A phenylalanine on a surface loop is the landmark of this site on BsaA, a glutathione peroxidase homolog from Staphylococcus epidermidis. The binder is a 79-residue minibinder.

Target sequence: MSIYDIAVENYDGSTYLLKRYKGKVLIIVNTATNCTLNDQFNKLEMLYKKYHKYGLEILSFPCNDFNNQEPGLIKDIYRVYKYKFGITFPIHAKINVNGEHEHPLYTLLKCKQPGLFGSQIKWNFTKFVVDQQGNIVKRFLPCDNPNQMEKLIRQLLK

Starting binder: GKEFTVSSKQVVEMLEKFGFPKDVIERFKKSKGTLTLKQIKDLAGSASKEAIFDLMMALIEASGQNNPDTVNQVHKVLQ

Predicted starting complex, target first:
């Protein structure tokens, strides 16, 4: 199964296939506004601003799986992303990343980049990098600063 | 919140479960008593950040301490 065959839902309920991003480098991240790692929103936005014109997309997926740190309705969450954190990259509908109701995107990501001691997503701000051919090439830990991805992003974009 | 600690015995059990190298496990066996997350990172030596993160998350989960304050300690130690 290719990542490009997976459908995702935008914050507004509209759906699309990830194949629209064919030829782009992707960062896919599960996010939460009430997490102490939320300073990563600003750092992700800085990467987006710097590299979007060269073919980087950042796909954020609000997720409440970890200690209820993304509660509430998506329209309220979207407002926090936009106006508190200044996010300009795509914001999607809330999803589950583990368990019976996990989104098929995360089933694929975890299969291709399982980590060392199991595939489960362990916390908010787990990041996956996808190359221009749709290969899931690396999984970054919640505690990995987004700037640590910059070298890989530059390598993949060239 | 209170600094997370765990017995060296519990760390050894988890390291064995995860298949860490024997030299790493022996360092923890020589340490007695309780360990902080910082001490666990230091004793793990050259083990990858990913392996240490998974170890720490497993230890806090096994201790019933998987909460935001304790998880923040893991992130802080590994930054």
């Amino acid at each position: 199964m290719s990542i490009y065959d997976i459908a995702v839902e935008n914050y507004d309920g509209s759906t699309y296939l990830l194949k629209r991003y064919k030829g782009k480098v992707l960062i896919i991240v599960n996010t939460a506004t009430n997490c102490t790692l939320n300073d990563q929103f600003n750092k992700l936005e800085m990467l987006y601003k710097k590299y979007h014109k060269y073919g980087l997309e950042i796909l954020s997926f609000p997720c409440n799986d970890f200690n209820n740190q993304e509660p509430g309705l998506i329209k309220d969450i979207y407002r926090v992303y936009k106006y508190k954190f200044g996010i300009t990259f795509p914001i999607h509908a809330k999803i589950n990343v583990n368990g019976e109701h996990e989104h098929p995107l995360y089933t694929l990501l975890k299969c291709k980049q399982p980590g060392l001691f199991g595939s489960q997503i362990k916390w908010n701000f787990t990041k996956f990098v996808v190359d221009q051919q749709g290969n899931i090439v690396k999984r970054f830990l919640p505690c990995d600063n987004p700037n640590q991805m910059e070298k890989l992003i530059r390598q993949l974009l060239k | 919140g209170k600094e997370f600690t765990v017995s060296s015995k519990q760390v050894v059990e988890m390291l064995e479960k995860f298949g860490f190298p024997k030299d790493v496990i022996e360092r923890f066996k020589k340490s007695k008593g309780t360990l902080t997350l910082k001490q666990i990172k230091d004793l793990a030596g050259s083990a990858s950040k990913e392996a240490i993160f998974d170890l720490m998350m497993a230890l806090i989960e096994a201790s019933g301490q998987n909460n935001p304050d304790t998880v923040n300690q893991v992130h802080k130690v590994l930054q």

That phenylalanine, target Phe117, meets binder Phe18, Phe20, Ala51 and Asp54. The binder's fourth and fifth helices also cover target Leu37, Trp123 and the stretch from Leu141 to Asp144. All structures and effects on binding described here come from computation, not experiment.

## Round 1: Position 68

What does Pro68→Asn do in the binder's fifth helix?

It is predicted to leave stability about the same, so the starting design stays. Proline rests against target Asn67, whereas asparagine hydrogen-bonds to target Asn67 and Gln69. The new bonds may only repay the cost of taking these polar groups out of water.

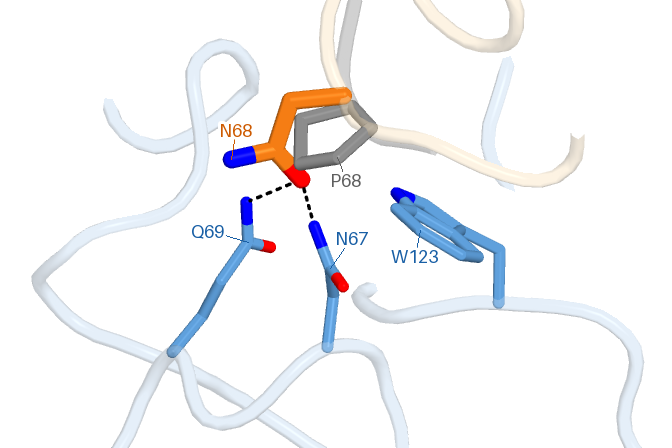
Pro68→Asn near target Asn67, Gln69 and Trp123, with the old side chain gray, the new one orange and target residues blue. These views use one predicted model apiece and draw its polar contacts as dashes; the text goes by what most predictions agree on, which may be fewer bonds.

## Round 2: Position 54

How does Asp54→Glu, in the fourth helix, fare?

The substitution is predicted to stabilize the complex and gives the best design so far. Aspartate touches target Phe117, hydrogen-bonds to its backbone and forms a salt bridge with target Lys122. Glutamate, one carbon longer, gives up that bridge but lies along target Gly115, Leu116 and Phe117, bonding to the backbone of the latter two. A closer fit to this loop may be the benefit.

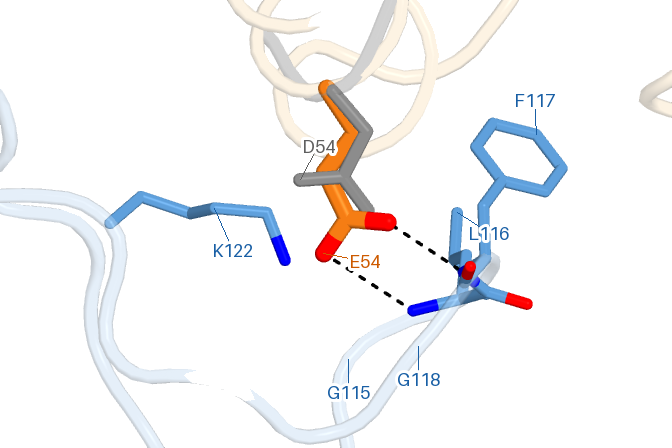
Asp54→Glu beside target Gly115, Leu116, Phe117 and Lys122.

## Round 3: A ring at position 54

What follows from Glu54→Trp?

Predicted stability hardly moves, and glutamate stays. Tryptophan loses the backbone hydrogen bonds but spreads over target Gly115 through Gly118 and Lys122, while binder Glu61 gains a salt bridge to that lysine. Broader contact may make up for the lost bonds.

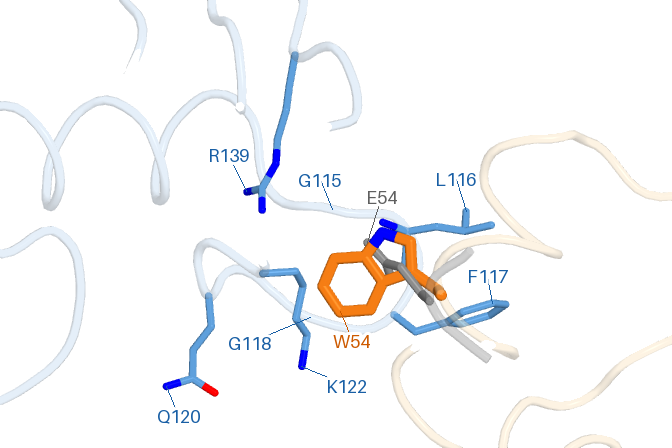
Glu54→Trp with target Gly115 through Gly118 and Lys122.

## Round 4: Positions 48, 51 and 68

What happens when Ser48→Leu, Ala51→Ile and Pro68→Leu come together?

They are predicted to destabilize the complex greatly and are dropped. Beforehand, loop residue Ser48 grazes target Leu116, Ala51 sits against target Phe117, and Pro68 meets target Asn67. The variant cannot be placed reliably on the target, so crowding near Phe117 is only a guess.

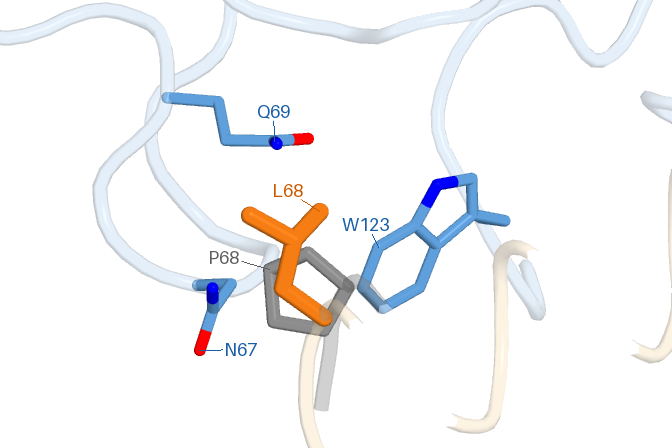
Pro68→Leu near target Asn67, Gln69 and Trp123.

## Round 5: Position 67

Does Asn67→Leu, in a binder loop, make a difference?

No real change in stability is predicted, and it is not kept. The binder's asparagine only brushes the target's own Asn67 and Trp123, and leucine brushes just the former. The added nonpolar surface apparently finds little to cover.

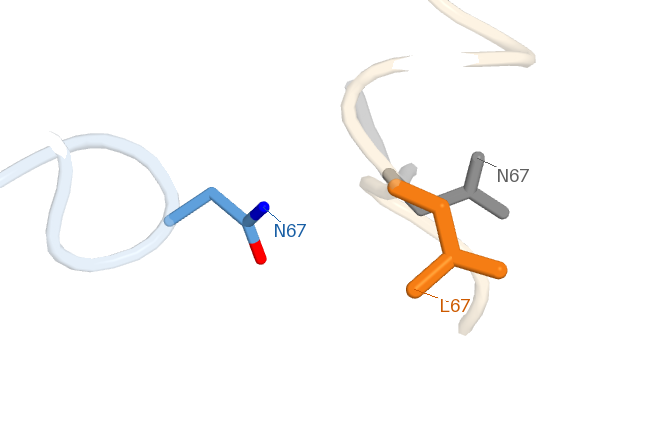
Binder Asn67→Leu beside target Asn67.

## Round 6: Positions 18 and 66

What comes of pairing Phe18→Leu with Asn66→Ile?

The pair is predicted to stabilize the complex, and both carry forward. In the first helix, leucine keeps phenylalanine's contact with target Phe117. At loop position 66, asparagine only skims target Asn67 and Trp123, whereas isoleucine settles against the tryptophan. Covering that ring is a plausible gain, though neither substitution is tested alone.

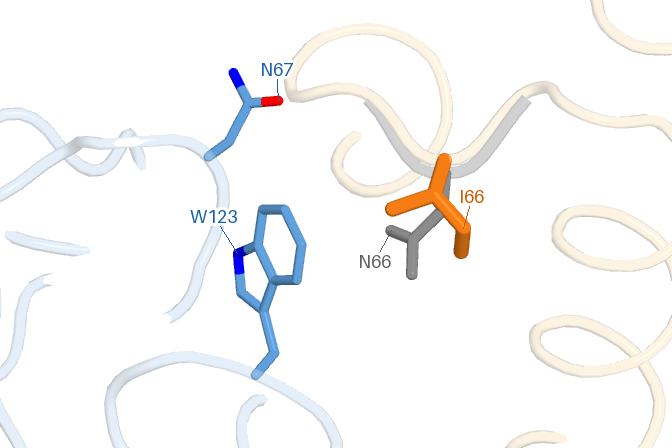
Asn66→Ile with target Asn67 and Trp123.

## Round 7: Positions 18, 61 and 63

How does the complex respond to Leu18→Phe, Glu61→Pro and Ser63→Gln?

Its predicted stability holds level, and none is adopted. Either residue at 18 touches target Phe117, while positions 61 and 63, in the fourth helix, make no lasting target contact before or after. This hints that Ile66 matters more than Leu18 in round 6.

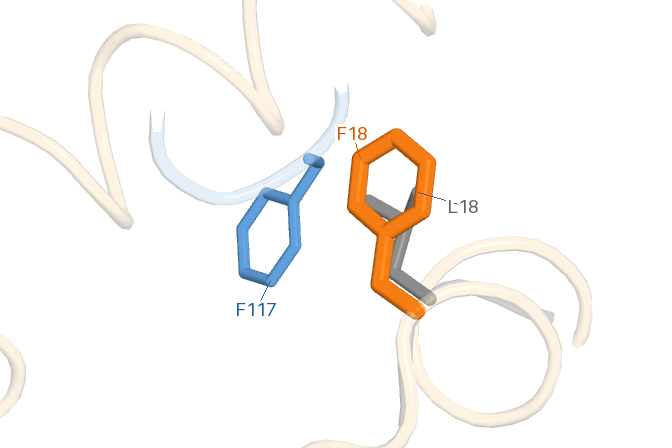
Leu18→Phe beside target Phe117.

## Round 8: Positions 68 and 75

What about Pro68→Phe with His75→Glu, both in the fifth helix?

Strong destabilization is predicted, and both are discarded. Pro68 adjoins target Asn67, and His75 lies among target Leu37, Trp123, Pro142 and Cys143. A negative charge would probably suit that largely nonpolar patch poorly, but the variant has no trustworthy modelled arrangement and either substitution could be responsible.

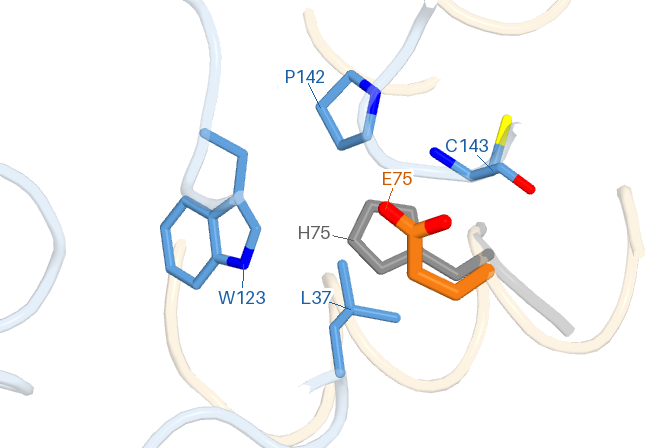
His75→Glu among target Leu37, Trp123, Pro142 and Cys143.

## Round 9: Positions 49, 54 and 68

Where do Lys49→Ala, Glu54→Asp and Pro68→Ser lead?

The set is predicted to destabilize the complex severely and is left behind. Binder Lys49 leans on target Leu141 and forms a salt bridge with Asp144, which alanine cannot do. Asp54 reverses round 2, and serine replaces the proline beside target Asn67. These costs may add up, though the new contacts are too uncertain to read.

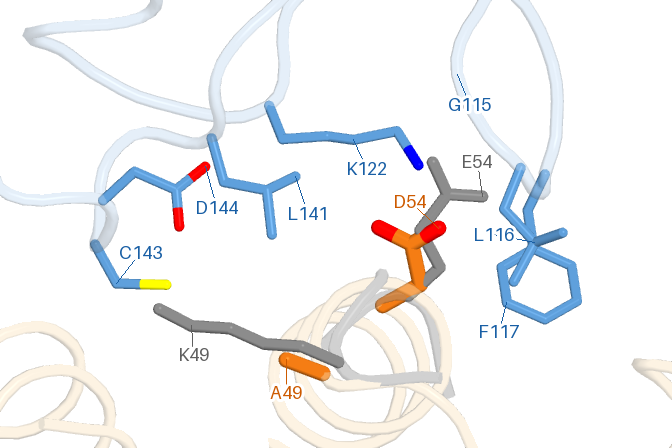
Glu54→Asp and Lys49→Ala with target Leu116, Phe117, Lys122, Leu141 and Asp144.

## Round 10: Positions 19, 34 and 75

What is the effect of Gly19→Lys, Thr34→Asn and His75→Phe?

Together they are predicted to stabilize the complex, and all three join the best design so far. Loop positions 19 and 34 have no persistent target contact in either form. Phenylalanine meets the same target residues as histidine, Leu37, Trp123, Pro142 and Cys143, and its less polar ring may match them better.

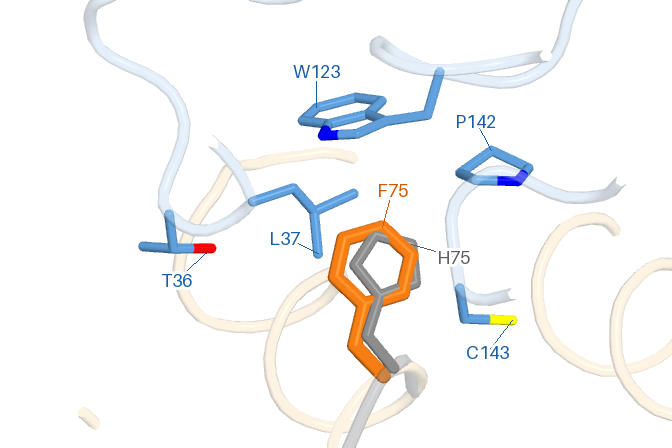
His75→Phe among target Leu37, Trp123, Pro142 and Cys143.

## Round 11: Position 75 alone

What does the reversal Phe75→His show?

It is predicted to destabilize the complex, so phenylalanine stays. Histidine keeps target Leu37, Trp123 and Cys143 but loses Pro142, and binder Phe53 loses touch with Cys143. This isolates a contribution from Phe75, probably through better burial of nonpolar surface.

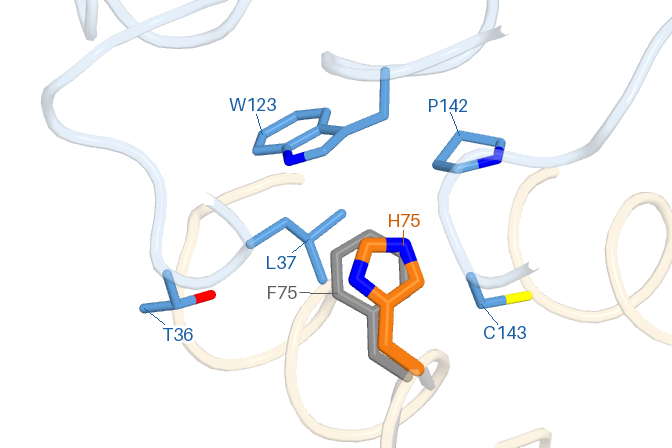
Phe75→His with target Leu37, Trp123, Pro142 and Cys143.

## Round 12: Positions 53 and 71

How do Phe53→Tyr and Val71→Trp fare together?

They are predicted to destabilize the complex sharply, and neither is kept. Binder Phe53 nestles among target Lys122, Leu141, Pro142 and Cys143, while Val71 touches target Trp123. Both replacements are larger and may not fit, but no dependable placement emerges to confirm that.

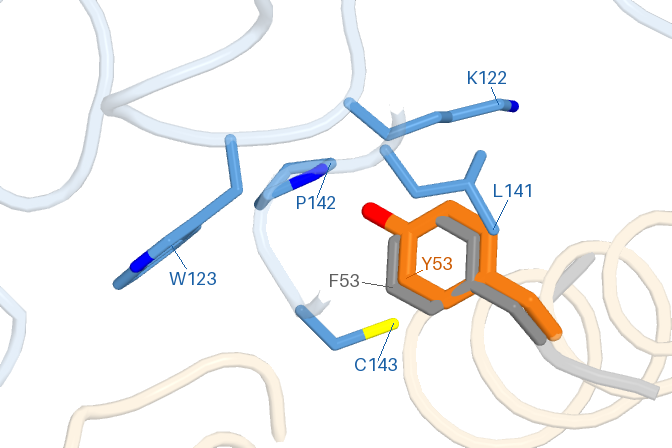
Phe53→Tyr near target Lys122, Leu141, Pro142 and Cys143.

## Round 13: Position 71 alone

And Val71→Leu, in the fifth helix?

Destabilization is predicted, so valine remains. Both side chains touch target Trp123, and the contacts do not explain the difference. One possibility is that the space beside the ring suits a compact residue.

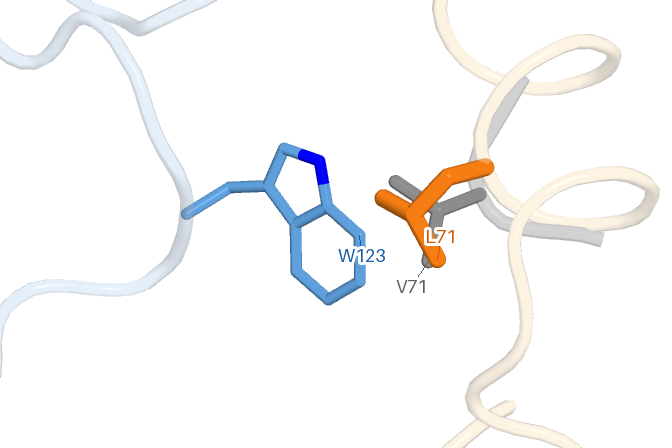
Val71→Leu beside target Trp123.

## Round 14: Positions 18 and 54

What do Leu18→Met and Glu54→Asn bring?

The complex is predicted to be about as stable as before, and the pair is set aside. Methionine preserves the contact with target Phe117. Of glutamate's contacts with the target loop, asparagine keeps only the backbone bond to Leu116. Binder Glu50 may compensate, since it now touches Gly115 and also bonds to the Leu116 backbone.

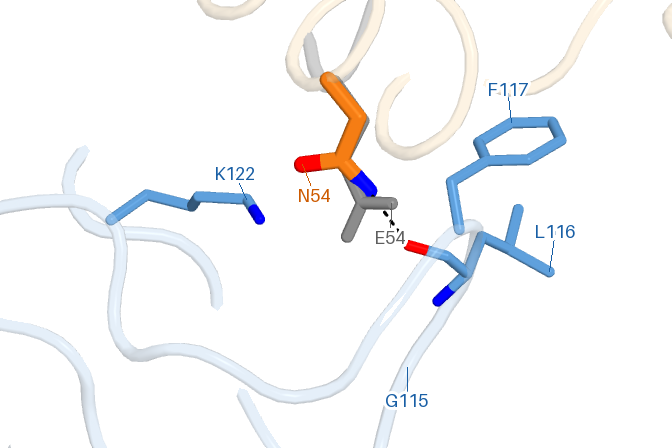
Glu54→Asn with target Gly115, Leu116, Phe117 and Lys122.

## Round 15: Positions 54 and 72

What results from Glu54→Asp with Asn72→Asp?

This combination is predicted to destabilize the complex and is dropped. Asp54 keeps the backbone bonds and pairs with target Lys122, but no longer lies snugly along the loop, and binder Phe20 loses target Phe117. Asp72 touches and hydrogen-bonds to target Thr36, as asparagine does. The result agrees with round 2, although the new charge at 72 may also contribute.

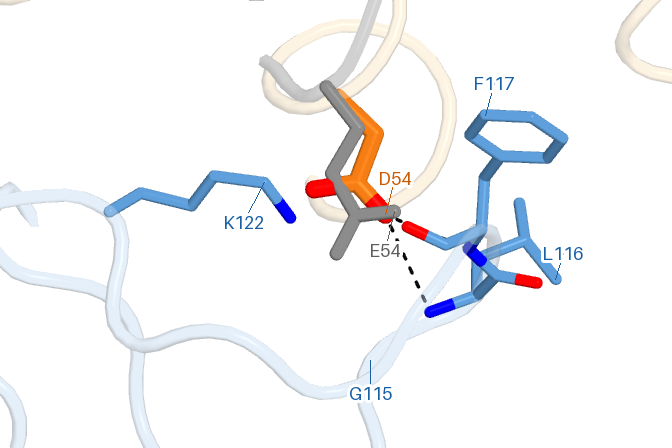
Glu54→Asp beside target Gly115, Leu116, Phe117 and Lys122.

## Round 16: Position 20

How does Phe20→Trp, in a binder loop, turn out?

The prediction is essentially neutral, and phenylalanine is retained. Either ring meets target Phe117. Elsewhere, binder Met57 gains contact with target Lys122, while binder Ile66 and Leu78 lose target Trp123 and Cys143, respectively. The larger ring seems to offer no net gain.

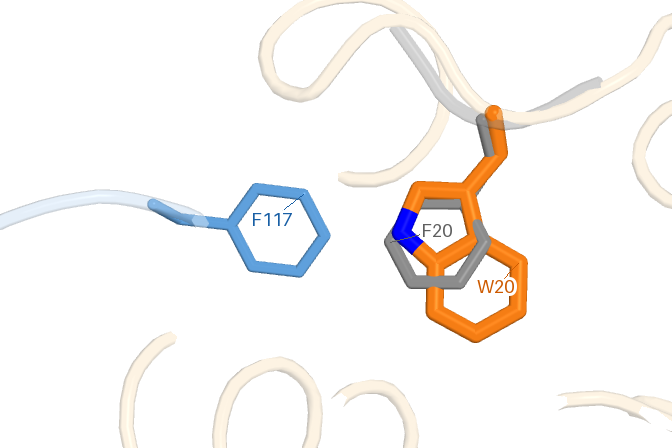
Phe20→Trp beside target Phe117.

## Round 17: Positions 54, 72 and 75

What happens with Glu54→Ile, Asn72→Gln and Phe75→Tyr?

A large destabilization is predicted, and none carries forward. Ile54 touches target Leu116, Phe117 and Lys122 without glutamate's backbone bonds. Gln72 still meets target Thr36 but loses the hydrogen bond. Tyr75 bonds to target Asn145 while giving up Trp123 and Pro142. With losses at all three positions, no single cause can be named.

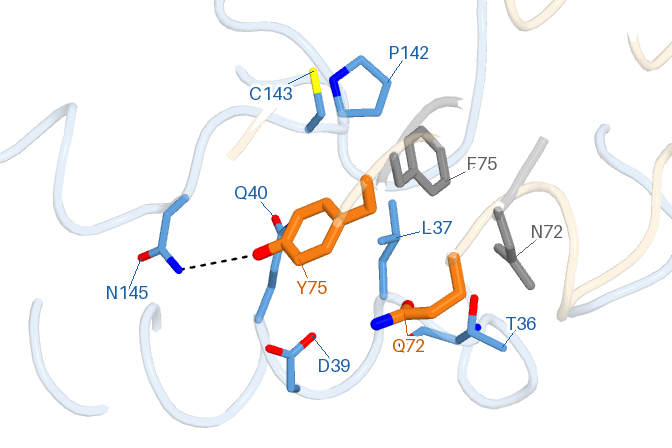
Phe75→Tyr and Asn72→Gln with target Thr36, Leu37, Pro142, Cys143 and Asn145.

## Round 18: Position 76

Does Lys76→Arg, in the fifth helix, change anything?

Predicted stability is much the same, so lysine stays. Both residues are positively charged and neither holds a contact with the target. Binder Glu54 newly touches target Lys122, without evident benefit.

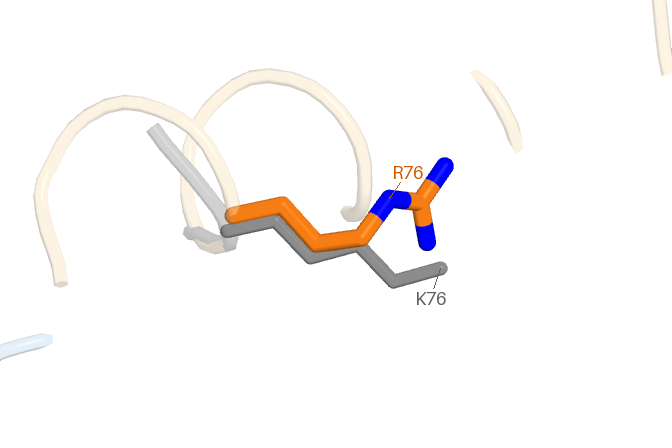
Lys76→Arg, with no target residue close enough to be drawn.

## What the target wants

The best design overall comes from round 10 and is predicted to form a far more stable complex than the starting binder. It carries Phe18→Leu, Gly19→Lys, Thr34→Asn, Asp54→Glu, Asn66→Ile and His75→Phe.

Final binder: GKEFTVSSKQVVEMLEKLKFPKDVIERFKKSKGNLTLKQIKDLAGSASKEAIFELMMALIEASGQINPDTVNQVFKVLQ

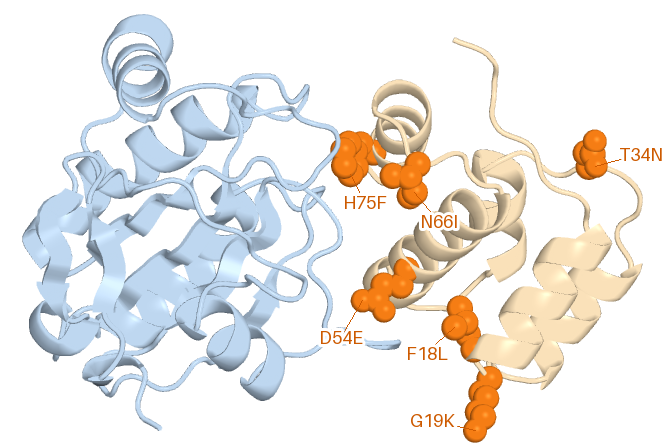
The whole final complex, with the target pale blue, the binder pale orange and side chains that differ from the start as orange spheres.

The predictions favor nonpolar side chains of suitable size around target Trp123. At binder position 75, phenylalanine is preferred to histidine, and it also covers target Leu37, Pro142 and Cys143. Valine is preferred to leucine at 71, and isoleucine at 66 probably helps. Along the target's Phe117 loop, glutamate at 54 is favored over aspartate. Tryptophan does about as well there, as does asparagine alongside Met18, so neither negative charge nor length alone explains the preference. Binder positions 18 and 20 tolerate more than one hydrophobic side chain.

The modelled interface also rests on binder Phe53 beside target Leu141 to Cys143, Lys49 paired with target Asp144, and Asn72 bonded to target Thr36. The predictions argue against extra bulk at 51, 53 or 71, glutamate or tyrosine at 75, and removal of Lys49 or Asn72, although most of these warnings come from combined substitutions whose separate effects are unknown.